The antibody Fv studied here covered a surface of NrdH-redoxin made largely of loops, bordered by helix and strand. This patch offered a mixture of charged side chains, asparagines, exposed backbone and a few larger nonpolar surfaces. No experiments were involved: all structures and binding effects were predicted by computation.

Target sequence: MATKIIVYTKNNCPNCMRAKMLLDSCPVEVEIVEKNIEESIEAYDECVNKYESNTAPTFRINGRTIMGFNEGEIMNVLGL

Starting design: VH: QITLKESGPTLVKPTQTLTLTCTVSGFSVSIFQVHWIRQPPGKALEWLGVILSSGSTRYNAAFMSRLTITKDNSKNQVVLTMNNMDPVDTATYYCARPGFLDGSLEYWGQGTLVTVSS VL: DIQMTQSPSSLSASVGDRVTITCKASQDITNYIAWYQQKPGKAPKLLIYDGSSRATGVPDRFSGSGYGTDFTFTISSLQPEDIATYFCQQYISREYTFGQGTKLEIK

Co-folded model of the target and the binder:
Amino acid sequence: MATKIIVYTKNNCPNCMRAKMLLDSCPVEVEIVEKNIEESIEAYDECVNKYESNTAPTFRINGRTIMGFNEGEIMNVLGL
Amino acid sequence: QITLKESGPTLVKPTQTLTLTCTVSGFSVSIFQVHWIRQPPGKALEWLGVILSSGSTRYNAAFMSRLTITKDNSKNQVVLTMNNMDPVDTATYYCARPGFLDGSLEYWGQGTLVTVSS
Amino acid sequence: DIQMTQSPSSLSASVGDRVTITCKASQDITNYIAWYQQKPGKAPKLLIYDGSSRATGVPDRFSGSGYGTDFTFTISSLQPEDIATYFCQQYISREYTFGQGTKLEIK
Repeated sequence: MATKIIVYTKNNCPNCMRAKMLLDSCPVEVEIVEKNIEESIEAYDECVNKYESNTAPTFRINGRTIMGFNEGEIMNVLGL
Repeated sequence: QITLKESGPTLVKPTQTLTLTCTVSGFSVSIFQVHWIRQPPGKALEWLGVILSSGSTRYNAAFMSRLTITKDNSKNQVVLTMNNMDPVDTATYYCARPGFLDGSLEYWGQGTLVTVSS
Repeated sequence: DIQMTQSPSSLSASVGDRVTITCKASQDITNYIAWYQQKPGKAPKLLIYDGSSRATGVPDRFSGSGYGTDFTFTISSLQPEDIATYFCQQYISREYTFGQGTKLEIK
């Protein structure tokens, strides 16, 4: 069963690219839903106001919010 | 053009409650969050708190017992209330908004100096 | 909370000099750091965000670098109008924190 990961991104974002590369190489099954905060006011509102995040990327994994590209925390939540 | 302007009393006596209003233009507080930051004379900036578009608030732990941030969407205003003022609370108080694309504080008010003395 | 330790507290340099200011974060902030310029009696002005990105209208002589806990802000060739106090700030956490500032003067 794939773990659903929501990734909030922005344009011209090196950390967002690092995040995509990390998740693409992930040995567990993941389903990635990218929401670009520049392309959707709803995505912006979710990231900034609902989840209170100040960074891109921001991840929603298993009911947790991970702010910024924190490789160790991302791997920990995924059981790696 | 995005602007923020702080208004309120410039002199407060010890133990009194400070109320400052941030009036904004060029954006809506129903959509964007607003932060309060202060700076004692010659000292570092101190983040006080934020009010989100939803009305939810977060405060600096050092101030949360006496700090309240509220807003009025129809007036495009954000209000800072700080109880039990003390001379160490003398500072310039700023309201600020983050940039749309990141959490850095891109837009600042001019600031207002609040002096706390007898 | 995340403490930002900035150094030096004051600095004196000549026009044309390369100026370097550092900030150390008490824990990993990746590159979620901003740098501000503040002139006397004025609000801070954002210069650098996300570690190295220049804000709109900021001259090329201002730059930032670093990742993790150690960060550097550089003015490649000091100009007379660059006299100010400079602050770093982290925004990876919900509770923002600032460095104590570096006062830059022309000698």

Residues are numbered sequentially along each chain, without an antibody numbering scheme. Binder residues are labelled heavy or light, and all others belong to the target. Each design added one mutation to the running best, initially the starting design, and was compared with it.

## Design 1: light Y32D

According to the prediction, the light Y32D variant bound the target far worse than the running best. In CDR-L1, the tyrosine had rested against target T55, A56 and G68 while hydrogen bonding to N15 and the backbone of A56 and F69. With aspartate, the complex could not be modelled reliably. A short, charged side chain probably could replace neither the ring's broad surface nor its reach, and the tyrosine stayed.

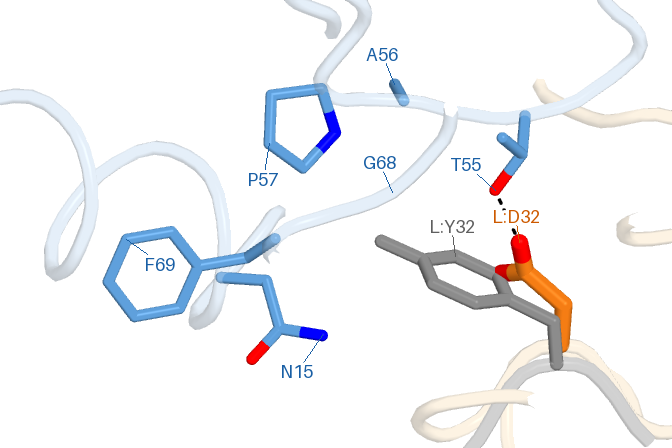
Light Y32D is shown with the old side chain in gray, the new one in orange and target residues, including N15, A56 and F69, in blue. The close-ups each come from a single predicted structure, whose polar contacts are dashed; some don't hold up in repeat predictions, and the text doesn't count them.

## Design 2: light R94E

Incorporating light R94E was predicted to reduce affinity sharply. This CDR-L3 arginine had lain against target E52 and M67, formed a salt bridge with E52 and hydrogen bonded to the backbone of Y51 and E52. The variant yielded no dependable binding arrangement and was dropped. Glutamate cannot donate those hydrogen bonds, and its negative charge would probably repel E52.

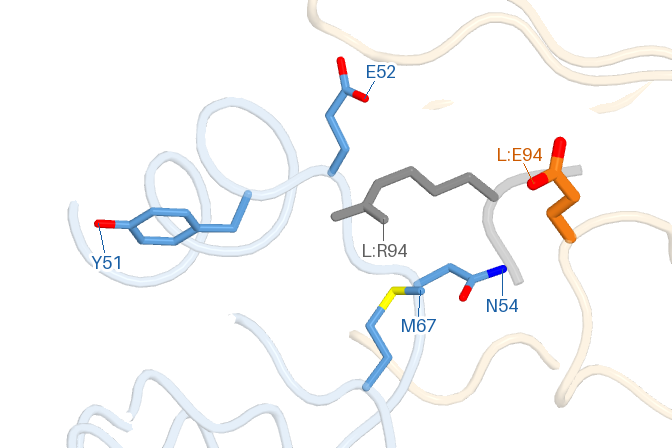
Light R94E is shown beside target Y51, E52, N54 and M67.

## Design 3: heavy L52Y

What heavy L52Y did, basically, was boost predicted binding. The CDR-H2 leucine had touched target N49 and E52, whereas tyrosine leaned on E52 alone. Around it, heavy S56 gained a hydrogen bond to E52, and light R94 lost its salt bridge to that residue. A flat ring with some polar character may suit this charged neighbourhood better than leucine. This design became the running best.

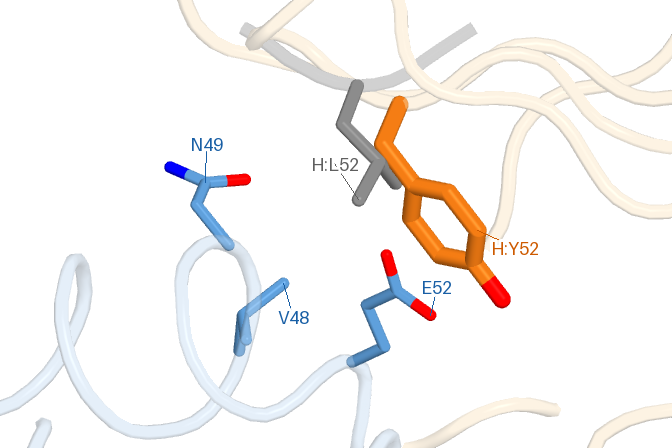
Heavy L52Y appears with target V48, N49 and E52.

## Design 4: light R94V

The model suggested that light R94V hindered recognition of the target. Valine preserved the contact with target M67 but gave up arginine's contact with E52 and its hydrogen bonds to the Y51 and E52 backbone. Nonpolar contact alone seemed insufficient at this position, so arginine was retained.

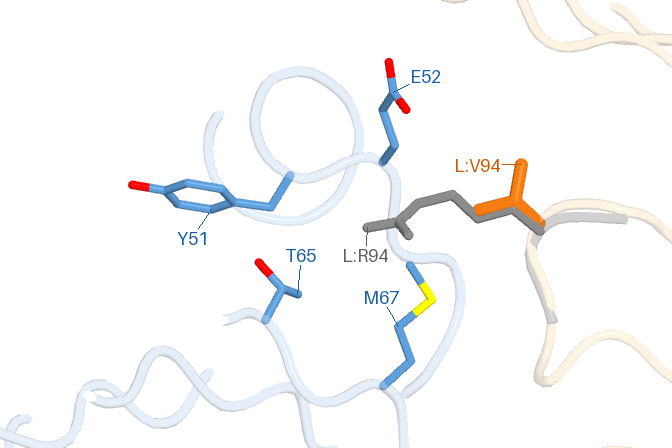
Light R94V is drawn near target Y51, E52, T65 and M67.

## Design 5: heavy L101V

The heavy L101V variant was predicted to bind better than the running best. In CDR-H3, leucine had sat against target I37 and E38. Valine sat against K10 and E38, keeping the hydrogen bond from its own backbone to K10. Being shorter and branched closer to the backbone, it may have fitted the loop more snugly beside the lysine. The mutation was carried forward with heavy L52Y.

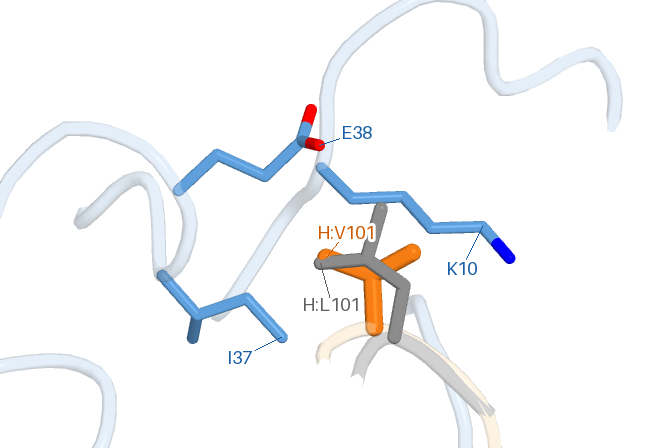
Heavy L101V is shown with target K10, I37 and E38.

## Design 6: light D50N

Introducing light D50N greatly reduced computed affinity. The CDR-L2 aspartate had formed a salt bridge with target K10, which the similarly sized but neutral asparagine only grazed. Heavy V101 also lost its hold on K10, and heavy Q33 its hydrogen bond to N54. In return, heavy D102 paired with K10, and the backbones of light Y91 and light S93 bonded to N54. These replacements apparently could not make up for a well-placed negative charge, and aspartate stayed.

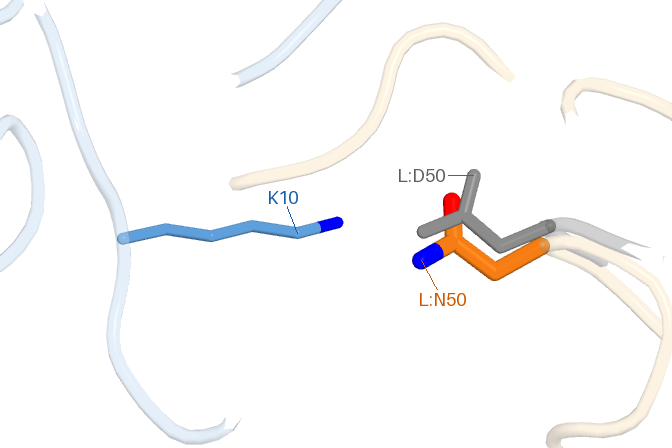
Light D50N appears next to target K10.

## Design 7: light R94K

In essence, light R94K reduced predicted binding. Lysine kept the contacts with target E52 and M67 and even made a salt bridge with E52, but the hydrogen bonds to the Y51 and E52 backbone disappeared. Taken with the glutamate and valine results, this suggested that arginine's branched, hydrogen-donating tip mattered beyond its positive charge. The running best was unchanged.

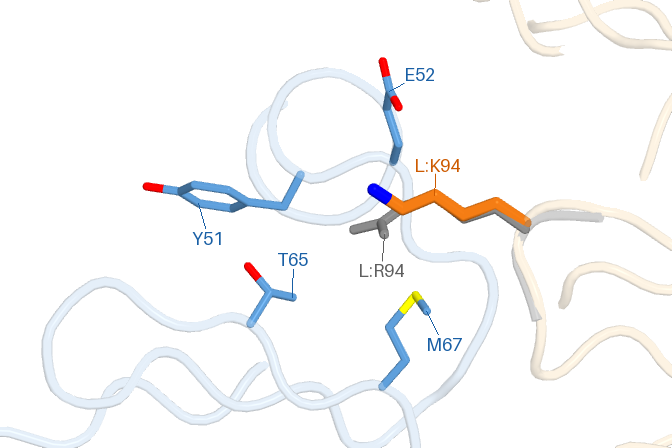
Light R94K is shown among target Y51, E52, T65 and M67.

## Design 8: heavy Y52H

Modelling indicated that heavy Y52H had little effect on recognition of the target. Histidine rested against target E52 as tyrosine had. Both offer a flat ring with polar atoms, which fitted the idea that this kind of side chain suited the site. With no clear gain, tyrosine remained.

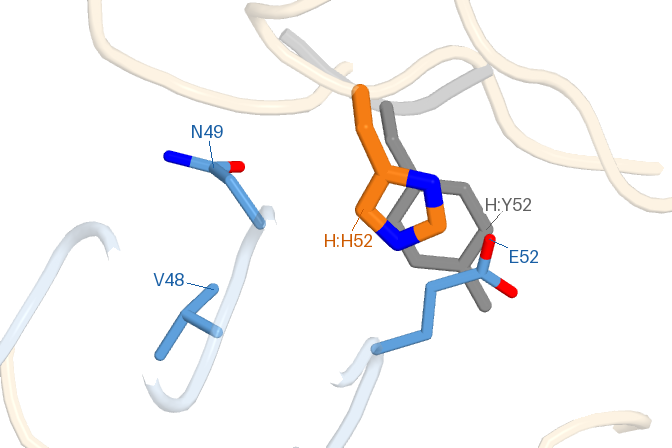
Heavy Y52H is drawn with target V48, N49 and E52.

## Design 9: light Y32M

By the prediction, the light Y32M variant bound much more weakly than the running best. Tyrosine had covered target T55, A56 and G68, but with methionine no trustworthy placement on the target emerged. Although sizeable and hydrophobic, methionine has neither a rigid ring nor a hydroxyl for the bonds to N15 and the target backbone, a likely reason for the decline. It was not kept.

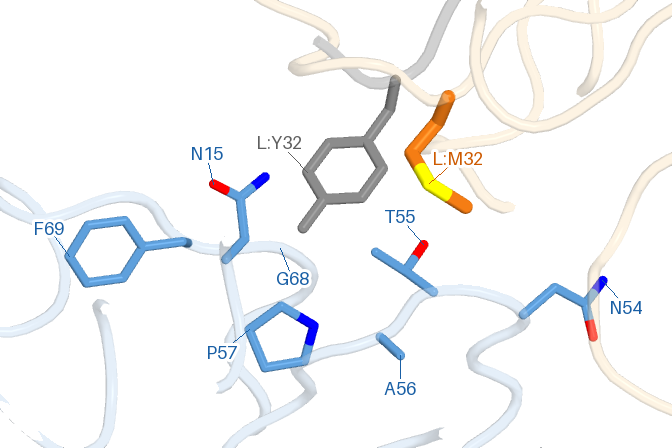
Light Y32M appears with target residues including N15, T55, A56, G68 and F69.

## Design 10: light Y32I

Incorporating light Y32I was expected to lower affinity steeply. Of tyrosine's contacts, isoleucine retained only the one with target T55, and it made none of the hydrogen bonds. Elsewhere, heavy D102 formed a salt bridge with K10, light Y67 bonded to the F69 backbone and light I92 met M67, while heavy V101 lost its backbone bond to K10. Like aspartate and methionine, isoleucine pointed to a need for tyrosine's combination of shape and hydrogen bonding, and it was discarded.

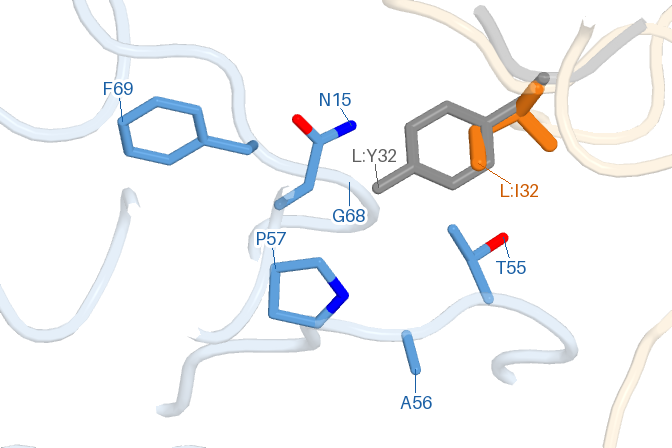
Light Y32I is shown near target N15, T55, A56, G68 and F69.

## Design 11: light Y96D

What light Y96D did in the model was weaken binding. The CDR-L3 tyrosine had hydrogen bonded to target N54, whereas aspartate found no lasting partner, probably because it was too short to span the gap. A new contact between light I92 and target M67 did not appear to compensate, so tyrosine stayed.

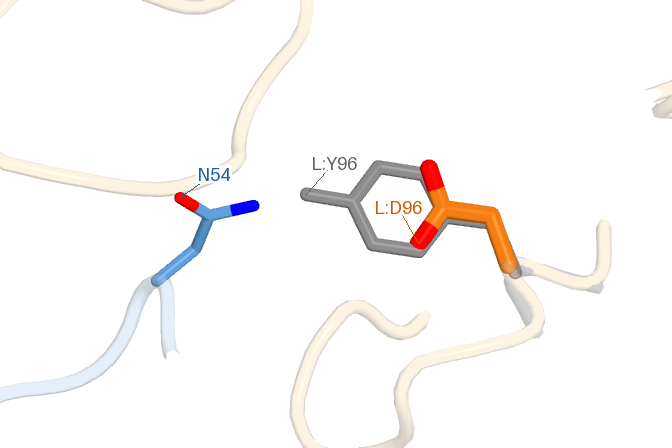
Light Y96D is drawn beside target N54.

## Design 12: heavy G103D

The calculations suggested that heavy G103D severely hindered recognition of the target. The backbone of this CDR-H3 glycine had hydrogen bonded directly to the backbone of target N54. No reliable bound structure was obtained with aspartate, leaving the cause uncertain. So close an approach may leave no room for a side chain, or may require a loop shape that glycine adopts most easily. Glycine was retained.

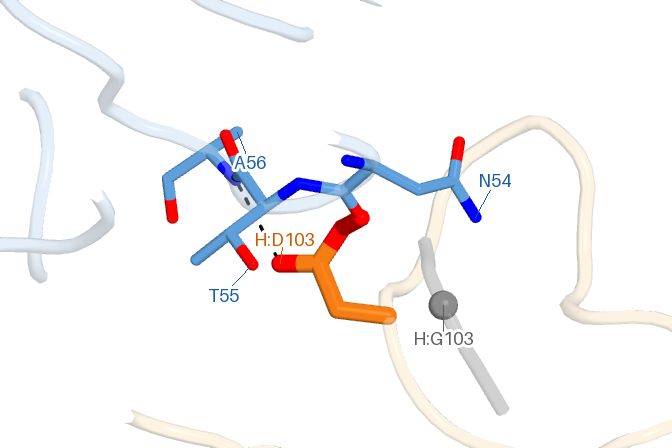
Heavy G103D appears with target N54, T55 and A56.

## Design 13: heavy F100I

According to the prediction, the heavy F100I variant bound about as well as the running best. Phenylalanine in CDR-H3 had touched target E38 and Y44. Isoleucine kept only Y44, and neighbouring heavy V101 no longer nestled against K10. The ring and these extra contacts seemed dispensable, but the mutation offered no advantage and was left out.

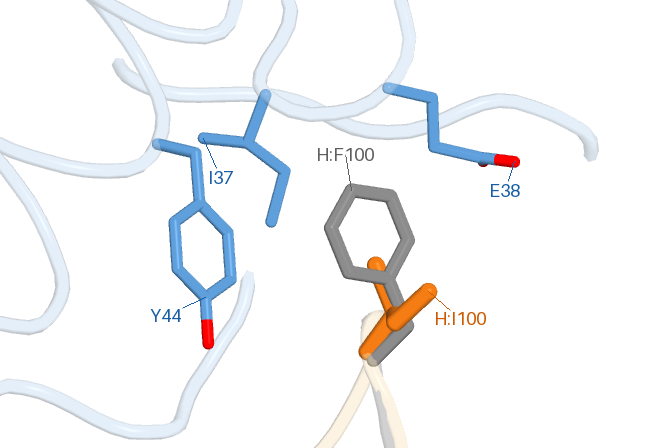
Heavy F100I is shown with target I37, E38 and Y44.

## Design 14: heavy F100R

Introducing heavy F100R boosted predicted affinity. Arginine gave up phenylalanine's contact with target E38 but still lay along Y44 and added a hydrogen bond to the I37 backbone. The backbone of heavy S53 also gained a bond to N49. Arginine plausibly did two jobs, providing a long side chain for contact and a polar tip for hydrogen bonding. This design became the running best.

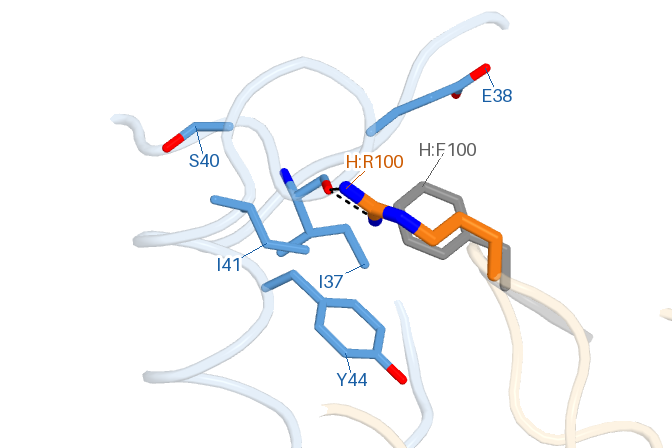
Heavy F100R is drawn among target I37, E38, S40, I41 and Y44.

## Design 15: heavy R100S

Put simply, heavy R100S reduced modelled binding. Serine scarcely reached target Y44 and lacked arginine's bond to the I37 backbone, and the bond from the heavy S53 backbone to N49 vanished too. Phenylalanine, isoleucine and arginine had all been large enough to meet Y44, so polarity without reach seemed a poor exchange. Arginine stayed.

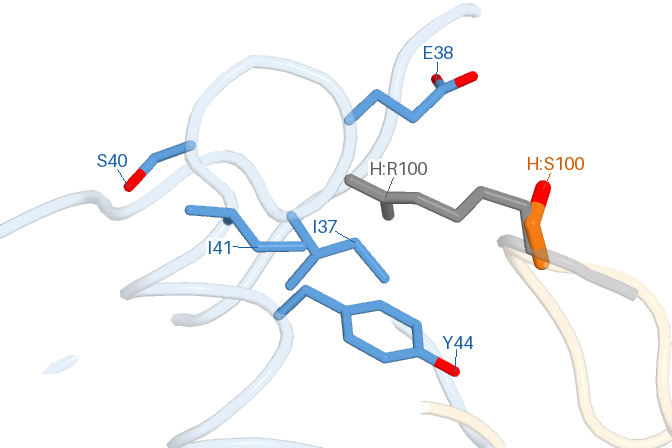
Heavy R100S appears near target I37, E38, S40, I41 and Y44.

## Design 16: heavy S53G

The model suggested that heavy S53G enhanced recognition of the target. The CDR-H2 serine had touched target N49 and hydrogen bonded to it through both side chain and backbone, while glycine kept just the backbone bond. Heavy I31 gained contact with Y44, and heavy S56 lost its bond to E52. These contacts did not readily explain the gain, though glycine may have let the loop settle more comfortably. The mutation was carried forward.

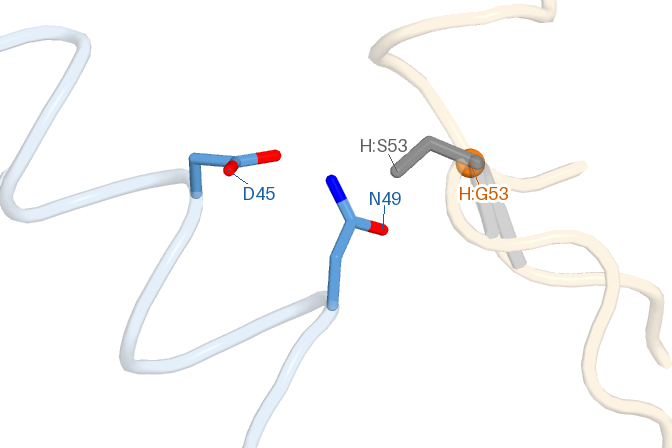
Heavy S53G is shown beside target D45 and N49.

## Design 17: light N31Y

The light N31Y variant was predicted to bind much like the running best. The CDR-L1 asparagine had hydrogen bonded to target N15, whereas tyrosine lay against P14 and N15 and bonded to the N15 backbone. Light T30 and light Y67 gained bonds to N15, and heavy S54 met N49, but light Y32 lost its bond to the F69 backbone. Gains and losses may have cancelled, and asparagine remained.

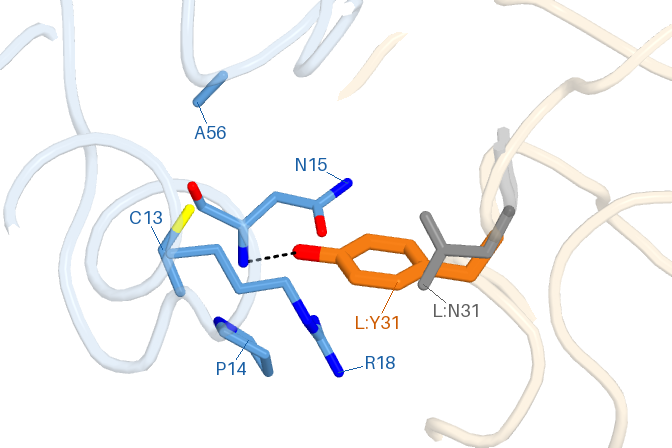
Light N31Y is drawn with target C13, P14, N15, R18 and A56.

## Design 18: light Y49N

Incorporating light Y49N left computed affinity about the same. At this framework position, both side chains merely brushed target K10, which probably explained the tolerance. Heavy D102 gained a salt bridge with K10 as heavy V101 ceased to rest against it. The mutation was not adopted.

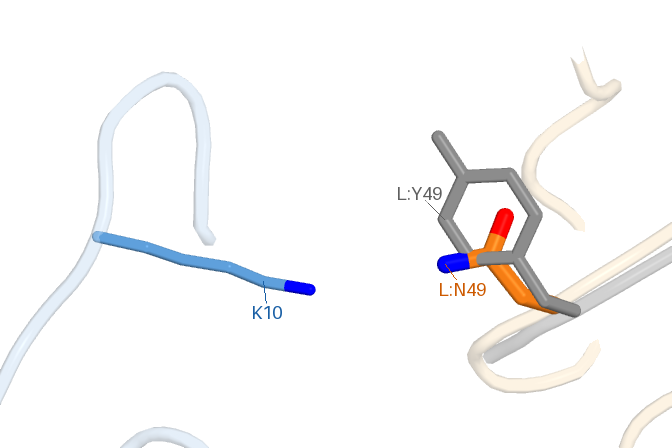
Light Y49N appears alongside target K10.

## The resulting design

The overall best was design 16, which combined heavy L52Y, S53G, F100R and L101V with an unchanged light chain. It was predicted to bind far better than the starting design.

Final sequence: VH: QITLKESGPTLVKPTQTLTLTCTVSGFSVSIFQVHWIRQPPGKALEWLGVIYGSGSTRYNAAFMSRLTITKDNSKNQVVLTMNNMDPVDTATYYCARPGRVDGSLEYWGQGTLVTVSS VL: DIQMTQSPSSLSASVGDRVTITCKASQDITNYIAWYQQKPGKAPKLLIYDGSSRATGVPDRFSGSGYGTDFTFTISSLQPEDIATYFCQQYISREYTFGQGTKLEIK

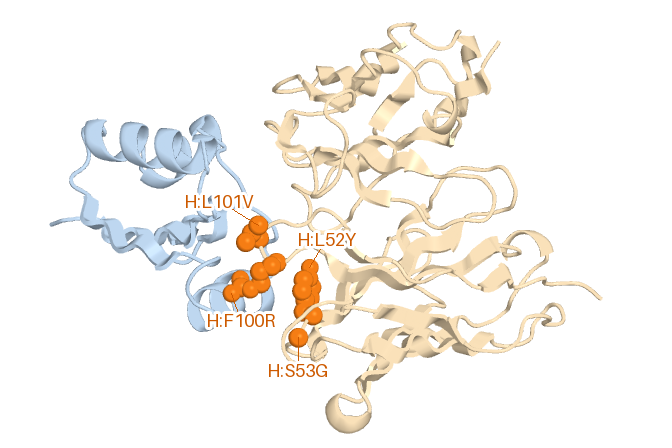
The whole final complex is shown with the target in pale blue, the binder in pale orange and the side chains that differ from the start as orange spheres.

The predictions favored a binder that engaged this target's exposed backbone. That meant tyrosine at light 32 for A56, F69 and their surroundings, arginine at light 94 for Y51 and E52, and glycine at heavy 103 for a close approach to N54. They also favored a negative charge at light 50 opposite target K10, and tyrosine's reach at light 96 for a hydrogen bond to N54.

Around those anchors, the preferred choices were a polar ring, tyrosine or histidine, at heavy 52, glycine at heavy 53, a compact valine at heavy 101, and arginine at heavy 100 to reach both target Y44 and the I37 backbone. Light 31 and light 49 each tolerated the one replacement tried. The predictions argued against replacing the anchoring tyrosines with smaller side chains, shrinking heavy 100 to serine, neutralizing light 50, putting an acid at heavy 103, or exchanging the arginine at light 94, even for lysine.